The target was a pentapeptide repeat-containing protein from Gammaproteobacteria, possibly a single domain of it.

Target sequence: SDLAGGDFRGLDLRLLDAARVDFSDAYFRGADLRGVDLREARLEGASLAHAQISGTYFPLRLAPDEIRMSVNFGTRLRYLPEP

Starting antibody Fv, with heavy (HC) and light (LC) chains each numbered sequentially: VH: EVKLEESGGGLVQPGGSMKLSCAASGFTFSRYPMDWVRQSPEKGLEWVAEIDTKPYNYAIHYAESVKGRFTVSRDDSKSSVYLQMNSLRAEDTGIYYCSGYVLAYWGQGTLVTVSA VL: QVVLTQSPGIMSASPGEKVTITCSASSSVDFVYWFQQKPGTSPKLWIYSTSDLKSGVPARFRGSGSGTSYSLTISRMEAEDAATYYCQQNDEHPITFGGGTKLEIK

The predicted pose of the binder on its target:
């Protein structure tokens, strides 16, 4: 699915099936993502400001510090460079 | 408490060189990109340079106005970021701030004056 | 590079007035950040991700906008709000700032 640039701010997304969904540049401010499996989603450029992410699984190419920075300040998520 | 403290500014002649330092505390320095931003009455706030973290291969970006003349570097073991400025021009005059955590935190600034 | 144009460059407002400061981008950006600066001090992050208030920022401040058009609004001007406000984008390098809006209290 292609939901790039989508506005999901404040939504309860705990039942979301995110497999292979493109959330590039999407807005998740205040969204409830607890327990959601995002490992197969694309999240480059998305913003997580104040999102609830306890138990959320993120793609391996997103460093934990990048995720923390986005949650704290709304910065756009960047994938680690390929080796 | 996050603290960023710049040092090394002063008066320098055009064509001269100067190295600025910024010491950070109150956060895990090595986890975050660091930036230099300068401010003058004529141009306001102007981003100068950014250096990323080790997982991002310490990637560096410069403003076009300083490329080739300025070099940003960091020493994670000393929680410090540096700006080596060469071939200084009058238009480089300003207050230089280091900034971290995606410009969320700023130091107090150090004044650089380039004047004959 | 993305050029940010702020309007007005300078303005005055009486206590209690609604204030609106605009920031226009030369090409579309996803977010704008706002900084407040008082004389003799460094800029402070005030609003991040277009609309999120930094901790400690009074609730009378609001950020809004999308695409190329963004604004900072103060619902009721207070004397302590007199400062210069800068917008900023970091969607792409070079990171750029607006030229600033100097807000004065009448």
């Amino acid at each position: 699915s292609d939901l790039a640039g989508g506005d999901f701010r404040g939504l309860d997304l705990r039942l979301l099936d995110a497999a292979r969904v493109d959330f590039s540049d999407a807005y998740f401010r205040g969204a409830d993502l607890r327990g959601v499996d995002l490992r197969e989603a694309r999240l480059e450029g998305a913003s997580l400001a104040h999102a609830q992410i306890s138990g959320t699984y993120f793609p391996l190419r997103l460093a934990p510090d990048e995720i923390r920075m986005s949650v704290n300040f709304g910065t756009r998520l960047r994938y680690l460079p390929e080796p | 408490e996050v603290k960023l403290e710049e040092s090394g500014g002063g008066l320098v002649q055009p064509g001269g060189s100067m190295k600025l330092s910024c010491a950070a505390s109150g956060f895990t320095f090595s986890r975050y990109p660091m930036d230099w931003v300068r401010q003058s009455p004529e141009k306001g706030l102007e981003w100068v340079a950014e250096i990323d973290t080790k997982p991002y291969n310490y990637a560096i970006h410069y403003a076009e106005s300083v490329k080739g003349r300025f070099t940003v570097s960091r020493d994670d073991s000393k929680s410090s970021v540096y700006l080596q400025m060469n071939s200084l021009r009058a238009e480089d005059t300003g207050i230089y701030y280091c900034s971290g955590y995606v410009l969320a935190y700023w130091g107090q600034g150090t004044l650089v004056t380039v004047s004959a | 590079q993305v050029v940010l144009t702020q309007s007005p460059g300078i303005m005055s407002a009486s206590p209690g007035e609604k204030v609106t400061i605009t920031c226009s981008a030369s090409s579309s950006v996803d977010f704008v950040y706002w900084f407040q600066q008082k004389p003799g001090t460094s800029p402070k992050l005030w609003i991040y991700s277009t609309s999120d208030l930094k901790s400690g920022v009074p609730a009378r401040f609001r950020g809004s906008g999308s695409g190329t058009s963004y604004s900072l609004t103060i619902s009721r001007m207070e004397a302590e709000d007199a400062a210069t406000y800068y917008c900023q984008q970091n969607d792409e390098h070079p990171i750029t700032f607006g030229g600033g809006t100097k807000l004065e209290i009448k």

All structures and binding effects described here were computed, and none was measured experimentally.

## Variant 1: HC Tyr105 to Pro

The first edit put proline in place of HC Tyr105 in CDR-H3. The starting design had no reliable placement on the target, so the tyrosine's contacts were unknown. Predicted affinity was essentially unchanged. The placement stayed uncertain, and the starting design remained the baseline.

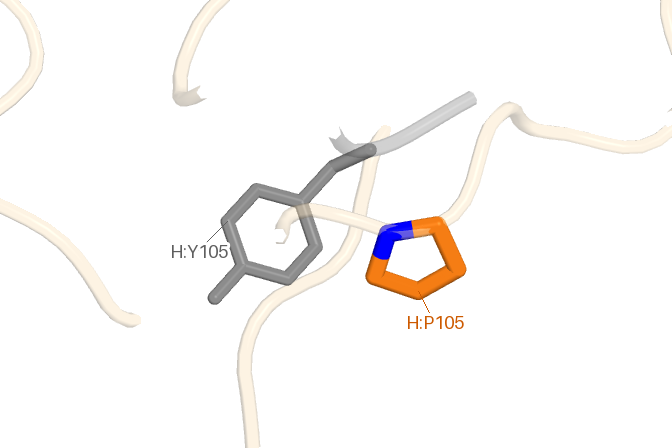
HC Tyr105 to Pro, with the old binder overlaid on the new pose, the old side chain gray and the new one orange; target residues, blue in other close-ups, are too distant to appear. Here and below, any dashes link polar atoms that lie close in one sampled model; a bond that most other predictions lack is treated as absent in the text.

## Variant 2: HC Tyr56 to Leu

HC Tyr56 in CDR-H2, also without known contacts, became leucine. The predicted effect was negative. Leucine lacks the aromatic ring and hydroxyl, but with no dependable model of the complex, it was unclear which mattered.

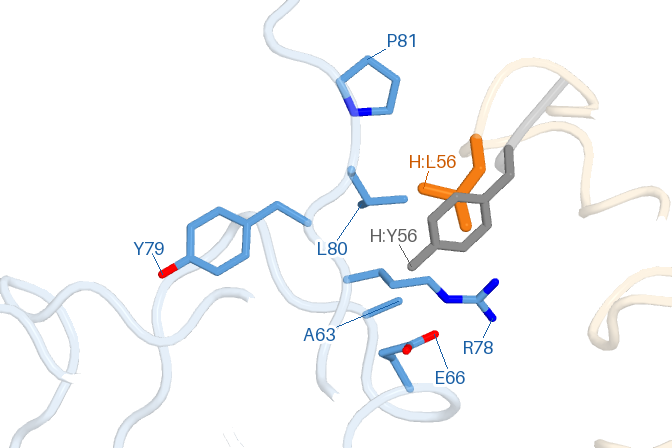
HC Tyr56 to Leu, near target Glu66, Arg78, Tyr79 and Leu80.

## Variant 3: HC Tyr56 to Trp

The same tyrosine was next enlarged to tryptophan. Predicted affinity was lower than the baseline's. Contacts remained unresolved, though the result suggested that aromatic character alone was not enough here.

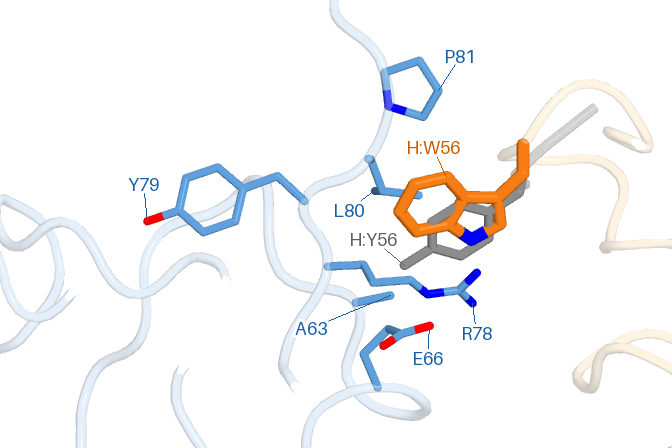
HC Tyr56 to Trp, near target Glu66, Arg78, Tyr79 and Leu80.

## Variant 4: HC Tyr56 to Glu, HC Tyr105 to Trp

Both tyrosines changed together, HC Tyr56 to an acid and HC Tyr105 to a larger aromatic. The pair had a negative predicted effect. No trustworthy binding geometry emerged to explain it.

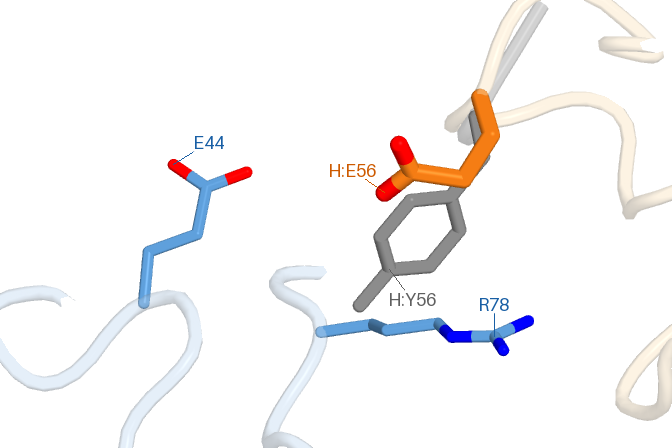
HC Tyr56 to Glu, with target Glu44 and Arg78 and the old binder overlaid on the new pose.

## Variant 5: LC Ser49 to Ile

In CDR-L2, the small, polar LC Ser49, whose partners were unknown, became isoleucine. Predicted affinity was higher, and this variant became the baseline.

The antibody now took up a well-defined position, with LC Ile49 against the target's His50 and Phe73. A branched hydrocarbon offers those rings more nonpolar surface than serine does, which probably helped anchor the complex.

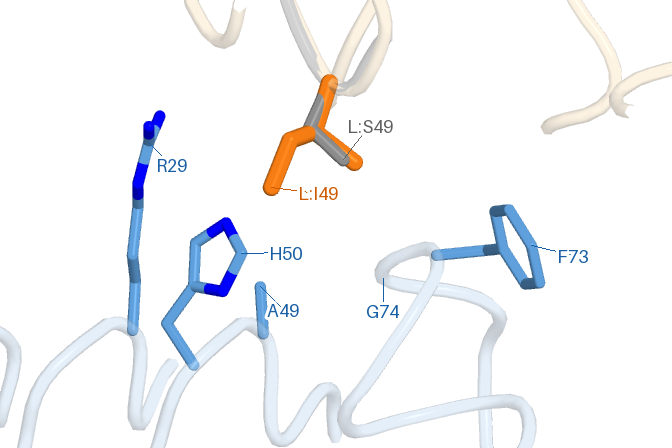
LC Ser49 to Ile, with target Ala49, His50 and Phe73 and the old binder overlaid on the new pose.

## Variant 6: HC Arg31 to Ala, HC Asp52 to Glu

HC Arg31 in CDR-H1 formed a salt bridge with target Asp65, while lying near the like-charged Arg68. HC Asp52 in CDR-H2 paired with target Arg78. With alanine and glutamate in their places, predicted affinity was much lower.

The complex lost its defined arrangement. Removing one salt bridge or lengthening the acid in the other could each have been responsible.

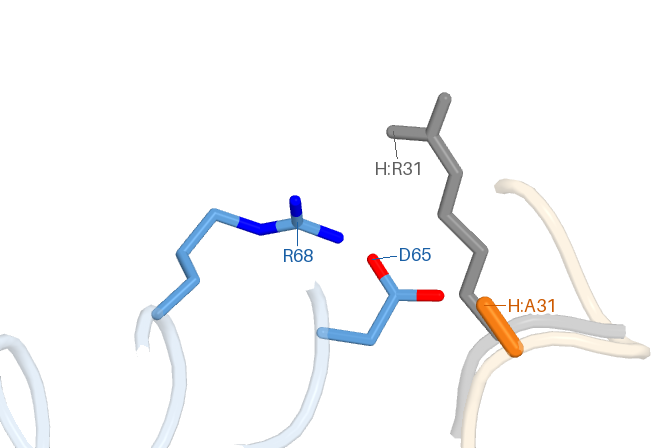
HC Arg31 to Ala, beside target Asp65 and Arg68.

## Variant 7: HC Asp52 to Asn, HC Ala104 to Glu

These edits neutralized HC Asp52, the partner of target Arg78, and added a charge at HC Ala104 in CDR-H3, which touched target Phe73. The predicted effect was strongly negative.

Again the antibody could not be placed reliably. A carboxylate beside a phenyl ring may have been costly, but its effect could not be separated from that of the asparagine.

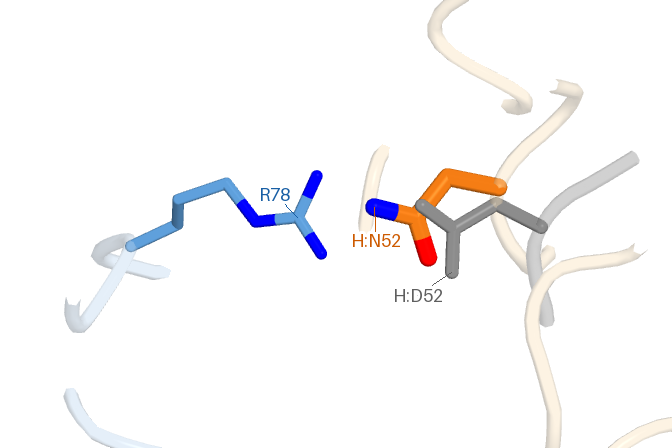
HC Asp52 to Asn, beside target Arg78.

## Variant 8: LC Asp30 to Glu

LC Asp30 in CDR-L1 touched and hydrogen-bonded to target Tyr27 and formed a salt bridge with Arg76. Lengthening it to glutamate left predicted affinity about level, and the edit was not kept.

Glutamate held the Arg76 bridge but left Tyr27, while LC Ile49 traded target His50 for Ala49 and Gly74. Gains and losses plausibly cancelled.

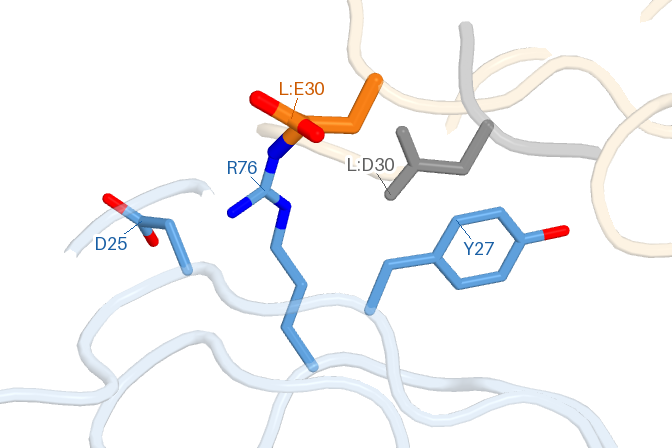
LC Asp30 to Glu, with target Asp25, Tyr27 and Arg76.

## Variant 9: LC Asn90 to Ile

LC Asn90 in CDR-L3 had no consistent contact with the target. Replacing it with isoleucine gave much higher predicted affinity, and the edit joined LC Ile49 in the baseline.

The new side chain only grazed target Phe73 and Thr75. Nearby, however, LC Asp30 gained a salt bridge with target Arg29, and LC Asp91 a hydrogen bond to Tyr27. HC Tyr101 left target Phe73, and LC Ser51 lost its hydrogen bond to Arg29. The benefit may have been largely indirect, through better seating of the light-chain loops.

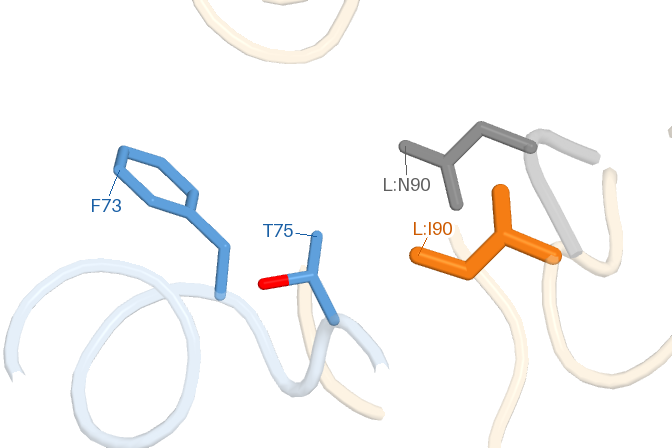
LC Asn90 to Ile, near target Phe73 and Thr75.

## Variant 10: HC Tyr56 to Leu, LC Asp30 to Glu

HC Tyr56 now rested on target Arg78 and Leu80, while LC Asp30 bridged to target Arg9 and Arg29 and touched Tyr27. Changing them to leucine and glutamate had a large negative predicted effect.

Leucine made only glancing contact with the target from Arg78 to Pro81. Glutamate kept Tyr27 but neither salt bridge. Both losses could have contributed.

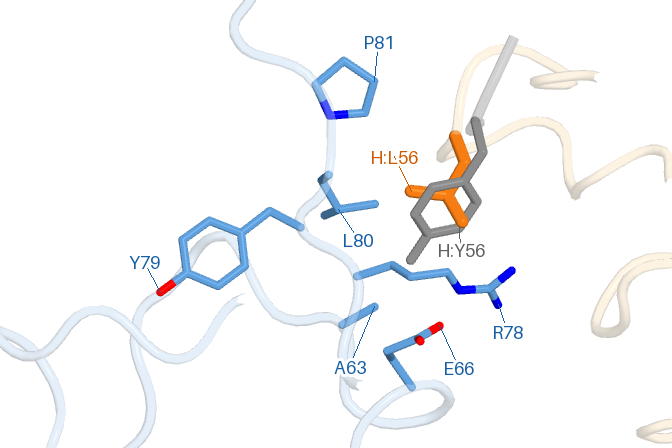
HC Tyr56 to Leu, with target Arg78, Tyr79, Leu80 and Pro81.

## Variant 11: LC Phe31 to Leu

LC Phe31 in CDR-L1 lay against target Gly74. With leucine there, predicted affinity was lower. Leucine still reached Gly74 and new contacts appeared elsewhere, so the contacts did not explain the decline. A flat ring may simply cover the backbone at a glycine better.

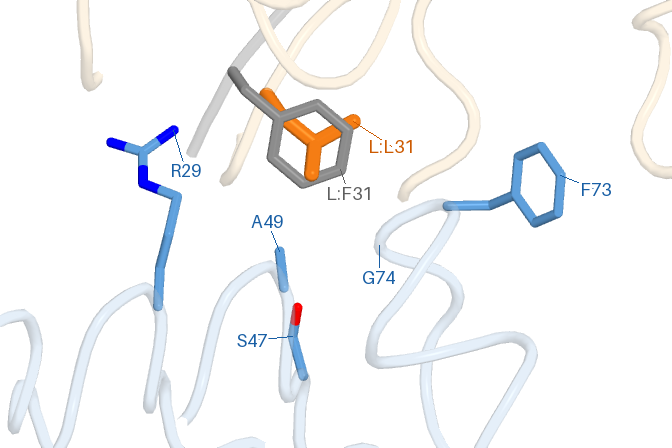
LC Phe31 to Leu, near target Arg29, Phe73 and Gly74.

## Variant 12: HC Asp52 to Leu, HC Ala104 to Tyr

Leucine replaced HC Asp52, still paired with target Arg78, and tyrosine replaced HC Ala104, which by now had no stable target contact. The predicted effect was positive, and both edits entered the baseline.

HC Leu52 lay against Arg78, and HC Glu50 took over the salt bridge. HC Tyr56 added target Tyr79, and HC Pro33 replaced HC Tyr32 against target Met69. Arginine has a hydrocarbon stem and a charged tip, so leucine plus a neighboring acid may suit it well. HC Tyr104 made no lasting target contact, but an indirect contribution could not be excluded.

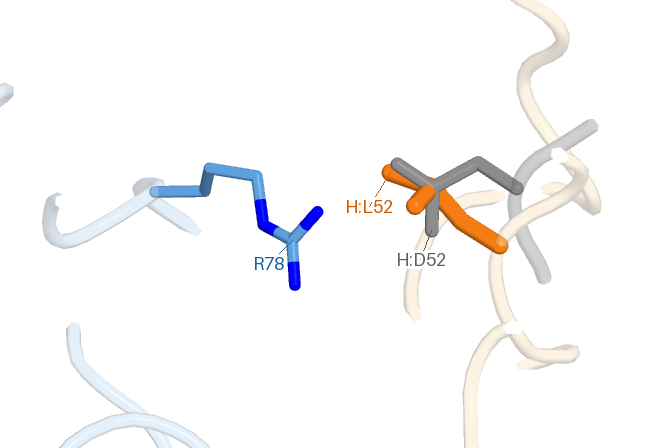
HC Asp52 to Leu, beside target Arg78.

## Variant 13: LC Ile49 to Phe, LC Asp91 to Lys

LC Ile49 contacted target Ala49, His50 and Phe73. LC Asp91 in CDR-L3 hydrogen-bonded to target Tyr27 and formed a salt bridge with Arg76. Predicted affinity was far lower once they became phenylalanine and lysine.

Phenylalanine touched more of the target, but lysine lost Tyr27 and put a positive charge beside Arg76. LC Asp30 also lost its bridge to target Arg29. The charge reversal was the likelier cause, although it was not tested alone.

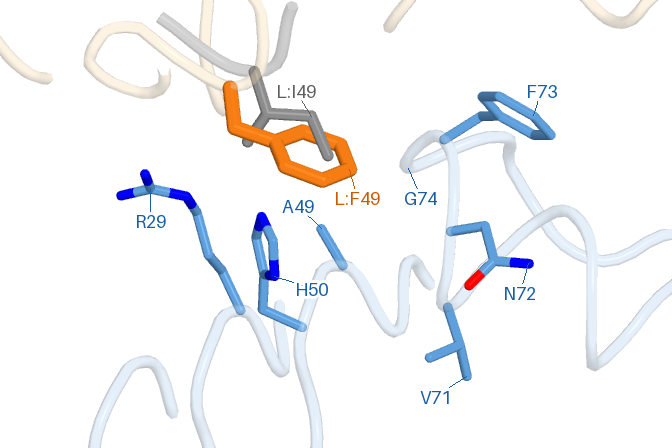
LC Ile49 to Phe, with target Arg29, Ala49, His50, Asn72 and Phe73.

## Variant 14: HC Arg31 to Gln, HC Glu50 to Trp

HC Arg31 paired with target Asp65, and HC Glu50 in CDR-H2 with target Arg78. Swapping in neutral glutamine and tryptophan produced a negative predicted effect. Each new side chain merely brushed the old partner, suggesting that neither polarity nor bulk made up for the lost charge pairs.

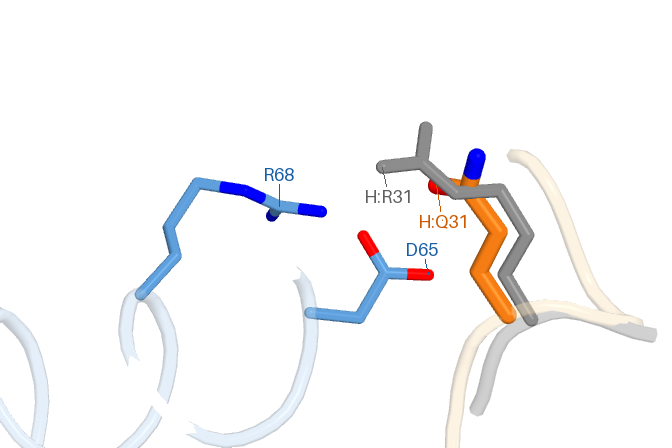
HC Arg31 to Gln, beside target Asp65 and Arg68.

## Variant 15: HC Tyr56 to Arg

HC Tyr56 hydrogen-bonded to target Glu66 and the backbone of Arg78, and lay along Arg78, Tyr79 and Leu80. Arginine in its place gave much lower predicted affinity.

It formed a salt bridge with Glu66, but lost Tyr79, Leu80 and the backbone hydrogen bond, and brought like charge close to Arg78. Together with the leucine and tryptophan results, this suggested that the site favored tyrosine's particular combination of ring size and hydroxyl.

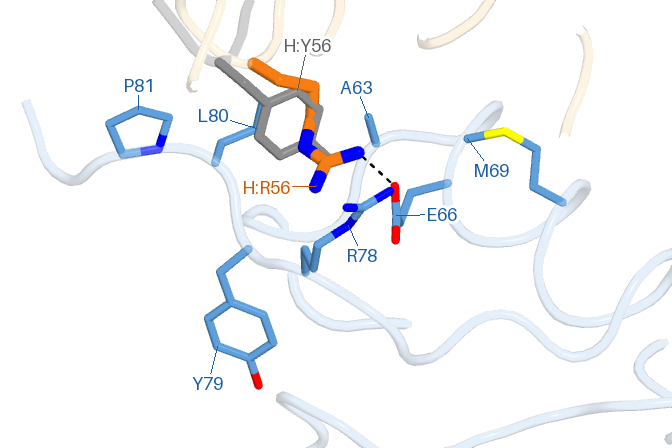
HC Tyr56 to Arg, with target Glu66, Arg78, Tyr79 and Leu80.

## Variant 16: LC Asp30 to Glu

The edit from variant 8 returned on its own, now with LC Asp30 bridging target Arg9 and Arg29 and touching Tyr27. This time the predicted effect was strongly negative.

Glutamate gained a hydrogen bond to target Ser47 but lost both bridges, and LC Asp91 came away from Tyr27. An extra methylene had been tolerated when the partner was Arg76, but apparently did not fit the newer arrangement.

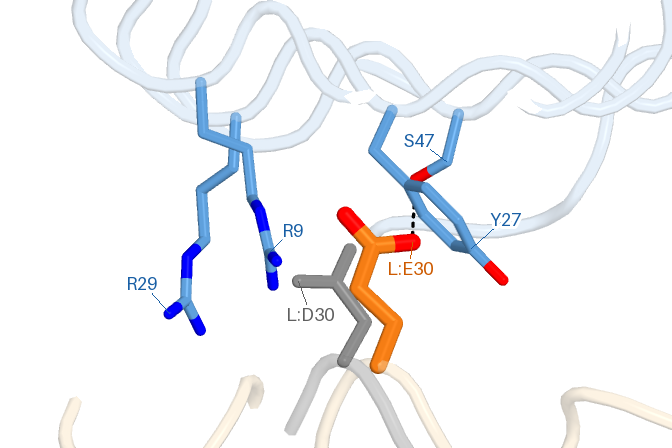
LC Asp30 to Glu, with target Arg9, Tyr27, Arg29 and Ser47.

## Variant 17: HC Val102 to Lys

HC Val102 in CDR-H3, nestled against target Met69, Phe73 and Thr75, became lysine. Predicted affinity came out lower. Lysine kept those neighbors but lay near target Arg78, and HC Tyr56 lost its hydrogen bond to Glu66. A largely nonpolar patch bordered by arginine was probably a poor home for positive charge.

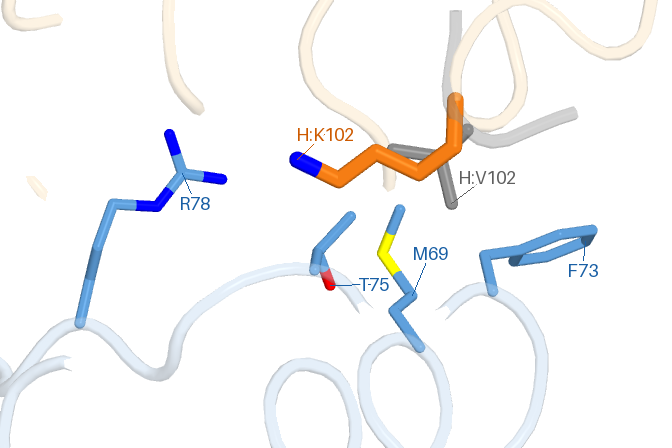
HC Val102 to Lys, among target Met69, Phe73, Thr75 and Arg78.

## Variant 18: HC Arg31 to Lys, HC Pro33 to Leu

In CDR-H1, HC Arg31 bridged to target Asp65 near Arg68, and HC Pro33 touched target Met69. With lysine and leucine substituted, the predicted effect was negative.

Lysine preserved the bridge without the close approach to Arg68. Leucine left Met69 and only skimmed target Arg78, and HC Tyr56 again lost its bond to Glu66. Losing proline's fit or rigidity seemed the more likely cause, though neither edit was isolated.

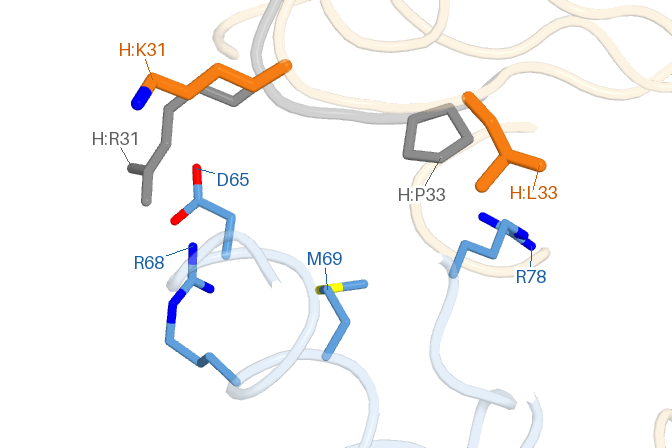
HC Arg31 to Lys and HC Pro33 to Leu, with target Asp65, Arg68, Met69 and Arg78.

## What this target wants from a binder

Variant 12 was the best design overall, carrying LC Ser49 to Ile, LC Asn90 to Ile, HC Asp52 to Leu and HC Ala104 to Tyr. Its predicted affinity was much higher than the starting design's, and its interface was modelled with confidence.

Final sequence: VH: EVKLEESGGGLVQPGGSMKLSCAASGFTFSRYPMDWVRQSPEKGLEWVAEILTKPYNYAIHYAESVKGRFTVSRDDSKSSVYLQMNSLRAEDTGIYYCSGYVLYYWGQGTLVTVSA VL: QVVLTQSPGIMSASPGEKVTITCSASSSVDFVYWFQQKPGTSPKLWIYITSDLKSGVPARFRGSGSGTSYSLTISRMEAEDAATYYCQQIDEHPITFGGGTKLEIK

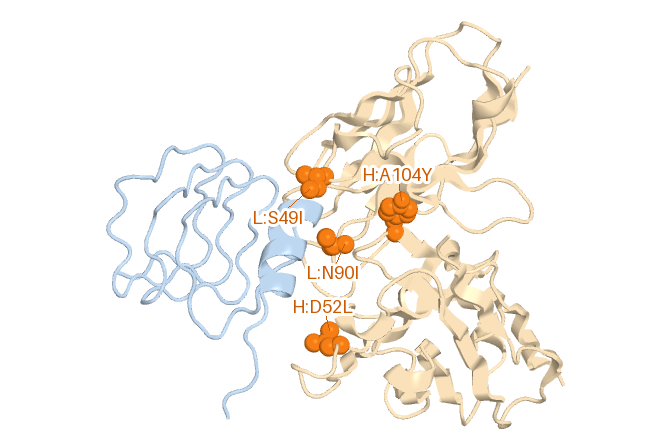
The final complex, with the target pale blue, the binder pale orange and side chains that differ from the start as orange spheres.

The predictions favored compact nonpolar side chains around the target's His50, Met69, Phe73 and Thr75: LC Ile49, LC Ile90, HC Val102 and probably HC Pro33. They also preferred LC Phe31 over target Gly74, and HC Tyr56 between target Glu66 and Arg78 to Leu80.

Elsewhere they favored complementary charges: LC Asp30 for target Arg9 and Arg29, LC Asp91 for Arg76, HC Glu50 alongside HC Leu52 for Arg78, and HC Arg31 for Asp65. Of these, only LC Asp30 was edited alone, so the others are less certain.

The predictions argued against placing positive charge near the target's Arg76 or Arg78, removing a salt bridge with no neighbor to take it over, replacing HC Tyr56, or lengthening LC Asp30 once it engaged Arg9 and Arg29.